Sequence changes in an antibody Fv against a BON domain-containing protein

The target, from a Planctomycetales bacterium: MMTAEPTKPARHSPADIAASILRDSSYQPIRALKCSFRDGVLTIEGRLPNFHMNQLALTAVQDIEGVARIDNKVDVAR

The starting design: VH: QVQLVQSGAEVKKPGASVKVSCKASGYSFKKHIMHWVRQAPGQRLEWMGWISPYDGITRYSQKFQDRVTITRDTSTTTAYMELSSLRSEDTAVYYCALDSPSLPGGILGIWGQGTMVTVSS VL: DIVMTQSPDSLAVSLGERATINCKSSQSLLYDDIDENSLAWYQQKPGQPPNLLIYWASTRASGVPDRFSGSGSGTDFTLTISSLQAEDVAVYYCHQSYDDDFTFGGGTKVEIK

The predicted pose of the binder on its target:
Amino acid sequence: MMTAEPTKPARHSPADIAASILRDSSYQPIRALKCSFRDGVLTIEGRLPNFHMNQLALTAVQDIEGVARIDNKVDVAR
Amino acid sequence: QVQLVQSGAEVKKPGASVKVSCKASGYSFKKHIMHWVRQAPGQRLEWMGWISPYDGITRYSQKFQDRVTITRDTSTTTAYMELSSLRSEDTAVYYCALDSPSLPGGILGIWGQGTMVTVSS
Amino acid sequence: DIVMTQSPDSLAVSLGERATINCKSSQSLLYDDIDENSLAWYQQKPGQPPNLLIYWASTRASGVPDRFSGSGSGTDFTLTISSLQAEDVAVYYCHQSYDDDFTFGGGTKVEIK
Repeated sequence: MMTAEPTKPARHSPADIAASILRDSSYQPIRALKCSFRDGVLTIEGRLPNFHMNQLALTAVQDIEGVARIDNKVDVAR
Repeated sequence: QVQLVQSGAEVKKPGASVKVSCKASGYSFKKHIMHWVRQAPGQRLEWMGWISPYDGITRYSQKFQDRVTITRDTSTTTAYMELSSLRSEDTAVYYCALDSPSLPGGILGIWGQGTMVTVSS
Repeated sequence: DIVMTQSPDSLAVSLGERATINCKSSQSLLYDDIDENSLAWYQQKPGQPPNLLIYWASTRASGVPDRFSGSGSGTDFTLTISSLQAEDVAVYYCHQSYDDDFTFGGGTKVEIK
């Protein structure tokens, strides 16, 4: 299960926004990625079949308000 | 309008290096992967590598990984491809090509005009 | 490495007739769970960069005339020009974006008979 946790009763955390963006992807492995957010760091985790898809996912979630850095923890394996 | 404008033709001797530039305009430079592809006279297209301008992450073809370096300058929205230890078989037209912002990934929708690099003794 | 093999190497077709170009990949380009093939077709005229015609095997790129169509799935793909025009004289390339070492076919030169 993808866990997106708002840290307070705000409408959407950065993790929730990232998860929503990735769920719009036409590639199921990208839609299945998990997002979390803490201390300005957005973490992306899961498994993708190639590096190009990994970079597509990171590119899709750049520029989210409140995110200072993206931590890419995706495992790239076929 | 999206545009990729490449640097001019180059003539090099074997053993030298060449650095080709690709100036991008008309889109958000950081948001789209840029590819480099070459074509020797009468030969098929060969993919060389890509760069993500956001973080500078690159991936290279196994054929070229020991000799190619792809970089970018986000302040000038320009990507660069440098090929070292040139040989006569490196004589080709070198293209930059954009992973299109409106298309699925890996689809090269916009191409630069090409840069001819000639390697001769 | 995914090897892309095109046939024929060249093709001469009369104006208004159908041109058919084949492309085979050494392994499947289909992502089964989304039913999409990572296969594109490009047109290249002399002295010009390639121009995208078809992506995902059968989707026409914007501005491409409807006489161009793509079909096939898995390892076998076809580009069809239903009624060849003079401006269609070019070399046509298939291209896979399935793995991280993208590869092109050898090209098919289309000429007027």

The site spans a target helix carrying Phe51, His52 and Gln55, with neighboring residues around Tyr27, Asn50 and Gln62. Initially, the heavy chain lies along the helix and the light chain meets its first turn and the adjoining loops. Binder residues are labeled heavy or light and numbered sequentially along each chain; all other residues are the target's. Nothing is measured in a lab: every structure and outcome is a computational prediction. Each mutant is built on and compared with the working design, the best so far.

The effect of heavy S100G, in CDR-H3, on predicted binding is an improvement. Neither serine nor glycine holds a steady contact here, but heavy Pro104 now rests against Ser26 and Tyr27, and light Asp33 against Gln28. Glycine's backbone freedom may let the loop settle onto the target. The change is carried forward.

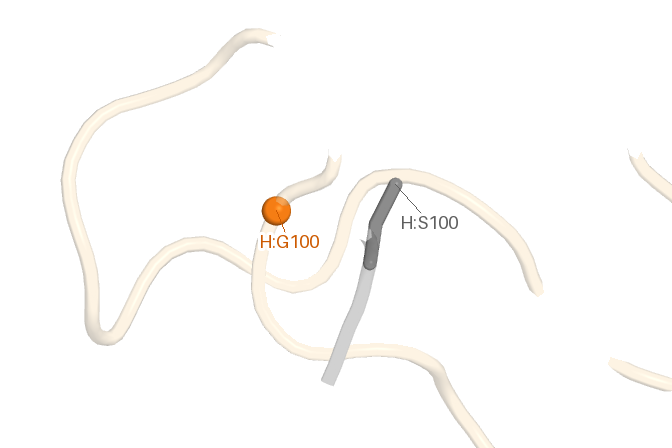
Heavy S100G, with no target residue near enough to draw; close-ups show the old side chain gray, the new one orange and target residues blue. Here and below, any dashes link polar atoms that lie close in one sampled model; only those that persist from model to model count as bonds in the text.

Heavy I33Q with heavy D99Y produces much weaker predicted binding. In CDR-H1, heavy Ile33 lies against Gln55 and Leu56; glutamine keeps Leu56 and hydrogen-bonds to the His52 backbone. In CDR-H3, tyrosine trades the aspartate's hydrogen bond to His52 for contact with Leu56. Heavy Ser52 and Asp55 lose bonds to Thr59 and Gln55, so the pair seems to disturb the fit along the helix.

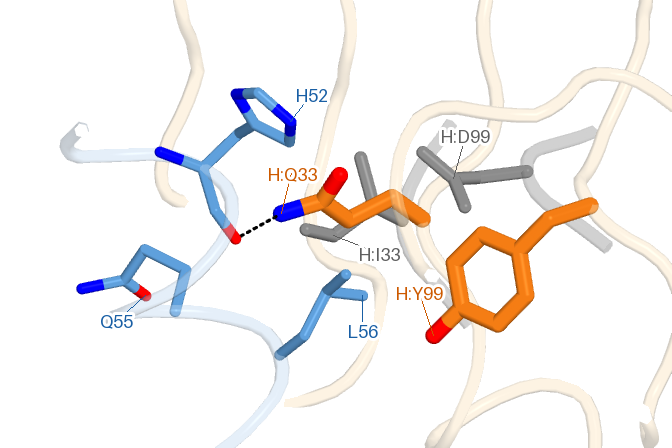
Heavy I33Q and D99Y with target His52, Gln55 and Leu56.

In the modeled complex, the light D100H mutant binds less favorably than the working design. This CDR-L3 aspartate touches Asn50 and Phe51 and hydrogen-bonds to the backbones of Phe51 and His52. Histidine keeps most of this but bonds to Ala77 instead of His52. A carboxylate suits the exposed backbone NH groups at the start of a helix, and histidine probably caps them less well.

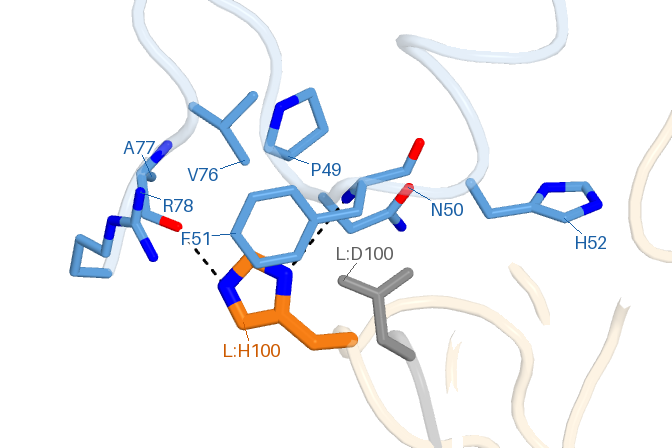
Light D100H with target Asn50, Phe51, His52, Ala77 and their neighbors.

The effect of light D100K is a large reduction in predicted binding. The mutant cannot be placed reliably on the target, so its contacts are unknown. A long, positive side chain would be a poor partner for the backbone groups the aspartate engages.

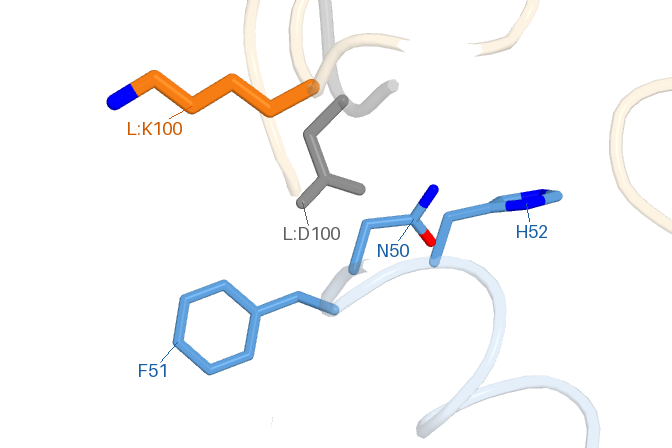
Light D100K with target Asn50, Phe51 and His52.

Light W56Y, in CDR-L2, produces weaker predicted binding. Tryptophan lies against Ser26 and Tyr27, whereas tyrosine only grazes them, and heavy Pro104 also loses Ser26. The larger ring seems necessary to reach this target loop.

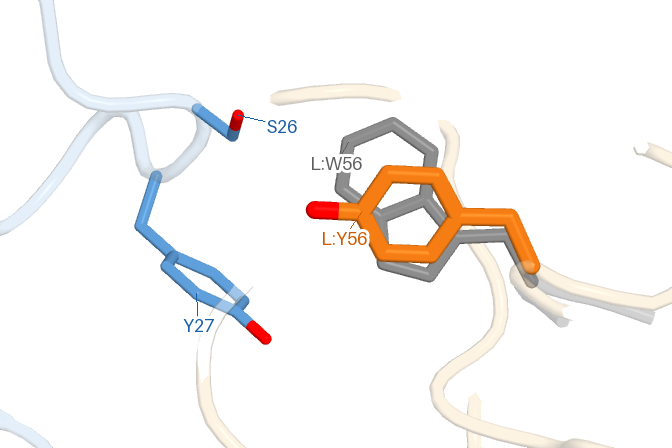
Light W56Y with target Ser26 and Tyr27.

The mutant combining light Y31F and light D100S is predicted to bind far less favorably. In CDR-L1, phenylalanine keeps Tyr27 and exchanges Met53 for Pro49, but lacks the hydroxyl to bond with Asn50. At light 100, serine retains only the bond to the Phe51 backbone. Two polar anchors weaken together, and their shares of the loss cannot be separated.

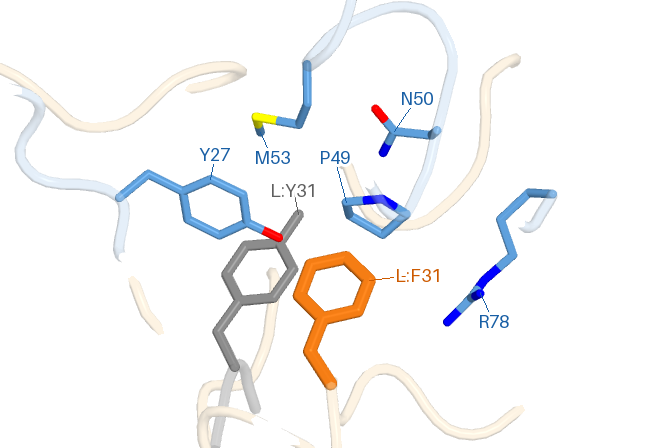
Light Y31F with target Tyr27, Pro49, Asn50, Met53 and Arg78.

Heavy W50F with light D100G brings a large reduction in predicted binding. In CDR-H2, phenylalanine keeps the tryptophan's contacts with His52 and Gln55 and adds Phe51, while glycine gives up every steady contact of light Asp100. Heavy Ser52 and Asp55 also lose interactions with the helix. The result fits a need for the aspartate, though the smaller ring may contribute.

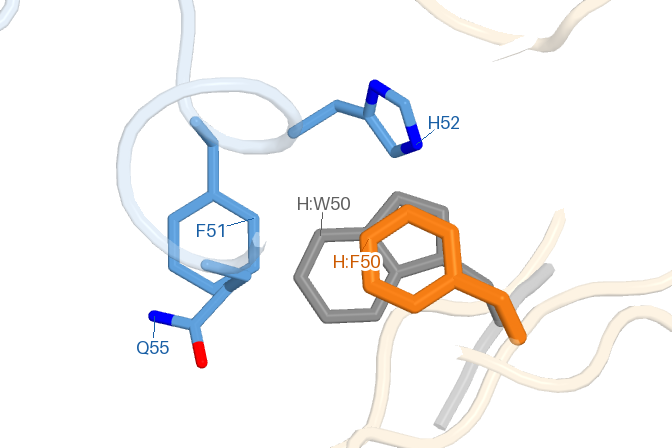
Heavy W50F with target Phe51, His52 and Gln55.

Heavy R59G with heavy D99G produces much weaker predicted binding. The CDR-H2 arginine's contact with Phe51 and the aspartate's bond to His52 both vanish. Heavy Ser102 gains a backbone bond to Ser26 while heavy Gly105 loses one to Tyr27, suggesting that CDR-H3 shifts.

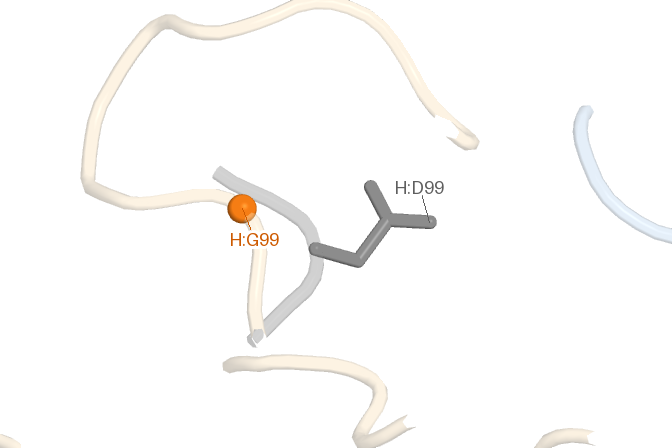
Heavy D99G, with the old binder laid onto the new pose and no target residue near enough to draw.

In the model, the mutant with heavy S52H and light D99Y binds far less favorably. In CDR-H2, histidine keeps the serine's bond to Thr59 but loses the one to Gln55. Light 99, in CDR-L3, stays marginal, skimming Asn50 and Arg78 as aspartate and only Asn50 as tyrosine. Light Tyr31 loses its Asn50 bond and light Ile34 leaves Tyr27, so the added bulk may displace the binder.

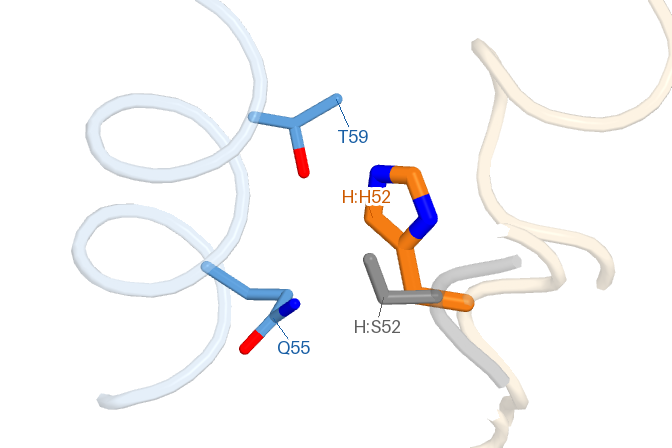
Heavy S52H with target Gln55 and Thr59.

The effect of heavy I33E on predicted binding is a large reduction. No trustworthy pose emerges to supply new contacts. Isoleucine offers Gln55 and Leu56 a nonpolar surface, and burying a charge there is probably costly.

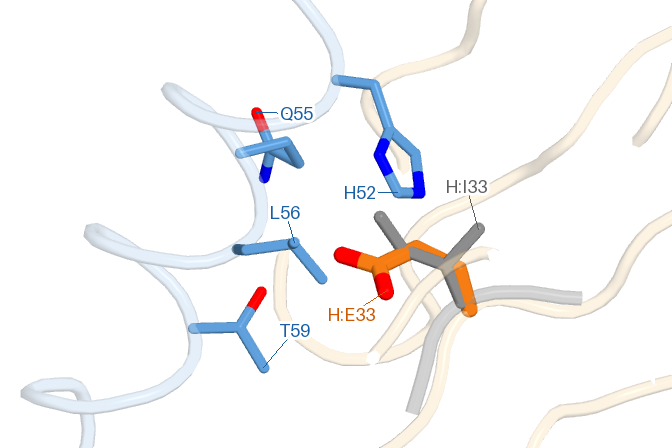
Heavy I33E, laid onto the earlier design's pose, with target His52, Gln55, Leu56 and Thr59.

Heavy D99L with heavy P104S, both in CDR-H3, produces much weaker predicted binding. Leucine cannot hydrogen-bond to His52 and hardly reaches it. Serine only brushes Asp24 and Ser26, where proline sits firmly against Ser26 and Tyr27. New contacts, including a bond from heavy His35 to His52, apparently do not compensate.

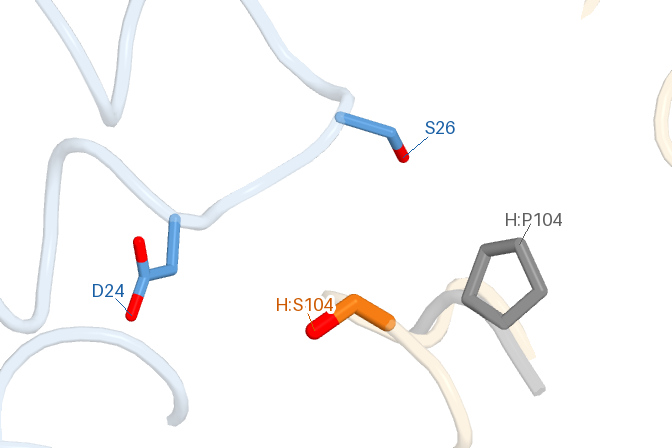
Heavy P104S with target Asp24 and Ser26, the old binder laid onto the new pose.

The heavy R59N mutant is predicted to bind about as favorably as the working design. Asparagine drops the arginine's contact with Phe51, and heavy Pro104 loses Ser26. The arginine thus looks dispensable, which hints that heavy D99G mattered more in the earlier double glycine mutant. The working design stays as it is.

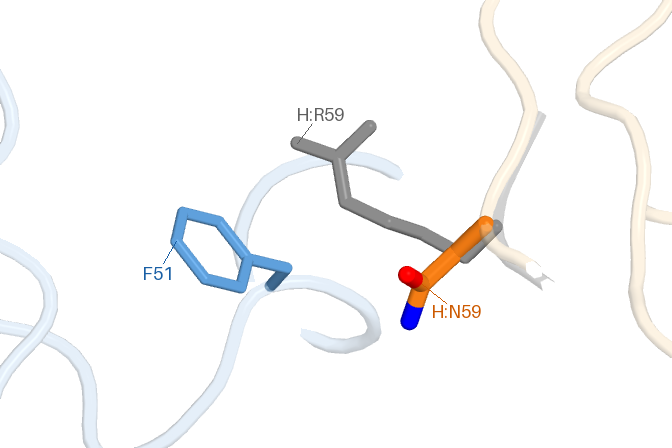
Heavy R59N with target Phe51.

The effect of heavy I57V with light I34Y on predicted binding is an improvement. In CDR-H2, valine preserves the isoleucine's contact with Gln55. In CDR-L1, tyrosine shifts the contacts from Tyr27 and Gln28 to Gln28 and Pro29, and heavy Tyr54 gains Thr59 as heavy Ser52 loses it. An aromatic ring against proline is a plausible benefit, but neither change is tested alone. Both are carried forward.

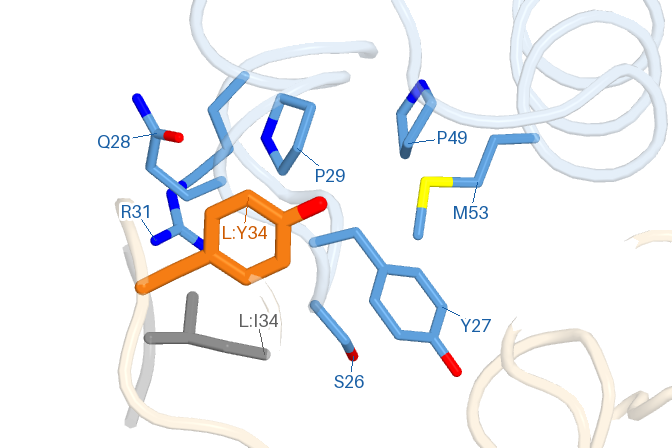
Light I34Y with target Tyr27, Gln28, Pro29 and nearby residues.

Heavy D99T with heavy I107A, both in CDR-H3, produces tighter predicted binding. Threonine keeps the hydrogen bond to His52 and also fits against that residue. Alanine lightly touches Tyr27, where isoleucine has no steady contact. Heavy Ile33 gains His52 and Leu56, and heavy Pro53 gains Thr59, while heavy Asp55 and Val57 release Gln55. The pair may reseat the heavy chain on the helix, and both changes join the working design.

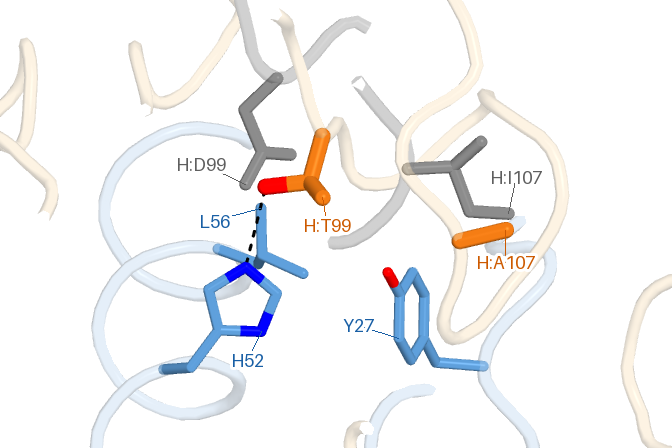
Heavy D99T and I107A with target Tyr27, His52 and Leu56.

In the modeled complex, the mutant with light Y31F and light Y34M binds far less favorably. Phenylalanine retains Pro49 and Met53 but again forfeits the Asn50 bond. Methionine keeps Gln28 and Pro29 and adds Tyr27, while heavy Pro101 loses a backbone bond to Ser26. The missing hydroxyl at light 31 is a likely cause, although Y31F is never tested alone.

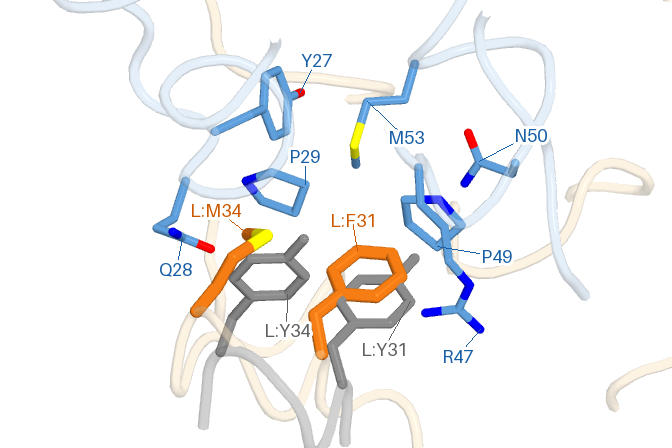
Light Y31F and Y34M with target Tyr27, Gln28, Pro29, Asn50, Met53 and their neighbors.

The effect of heavy T99G with heavy G106R on predicted binding is a reduction. Glycine abandons the threonine's hold on His52. Arginine, also in CDR-H3, keeps the backbone bond to Tyr27, bonds to Asn50 and His52, and touches Tyr27, Met53 and Leu56. However, heavy Pro101 loses its backbone bonds to Ser25 and Ser26, so the new contacts may come at the expense of the loop's fit.

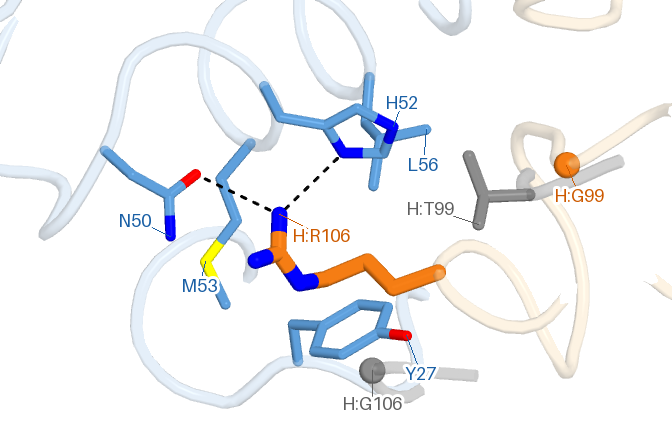
Heavy G106R and T99G with target Tyr27, Asn50, His52, Met53 and Leu56.

The best design carries heavy I57V, D99T, S100G and I107A with light I34Y. It has a confidently modeled interface and is predicted to bind far better than the start.

Its sequence: VH: QVQLVQSGAEVKKPGASVKVSCKASGYSFKKHIMHWVRQAPGQRLEWMGWISPYDGVTRYSQKFQDRVTITRDTSTTTAYMELSSLRSEDTAVYYCALTGPSLPGGALGIWGQGTMVTVSS VL: DIVMTQSPDSLAVSLGERATINCKSSQSLLYDDYDENSLAWYQQKPGQPPNLLIYWASTRASGVPDRFSGSGSGTDFTLTISSLQAEDVAVYYCHQSYDDDFTFGGGTKVEIK

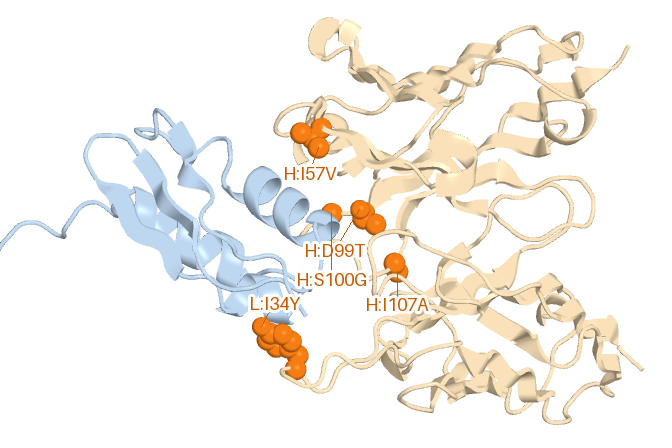
The final complex, target pale blue and binder pale orange, with side chains that differ from the start as orange spheres.

Against this target, the predictions favor a binder that holds both the start of the helix and the region from Ser25 to Pro29. At the helix, they favor aspartate at light 100 for the Phe51 and His52 backbones and nonpolar isoleucine at heavy 33. With less certainty, since the evidence comes from paired changes, they favor tyrosine at light 31 for Asn50, serine at heavy 52 for Gln55, and a small hydrogen-bonding residue such as threonine at heavy 99 for His52.

From Ser25 to Pro29, they favor tryptophan at light 56, probably an aromatic ring at light 34, and glycine at heavy 100 in a CDR-H3 that bonds through its backbone. Heavy 59 tolerates asparagine. The changes to avoid are a negative charge at heavy 33, histidine or lysine at light 100, a smaller ring at light 56, and combinations that sacrifice the hydrogen bonds to Asn50 and His52.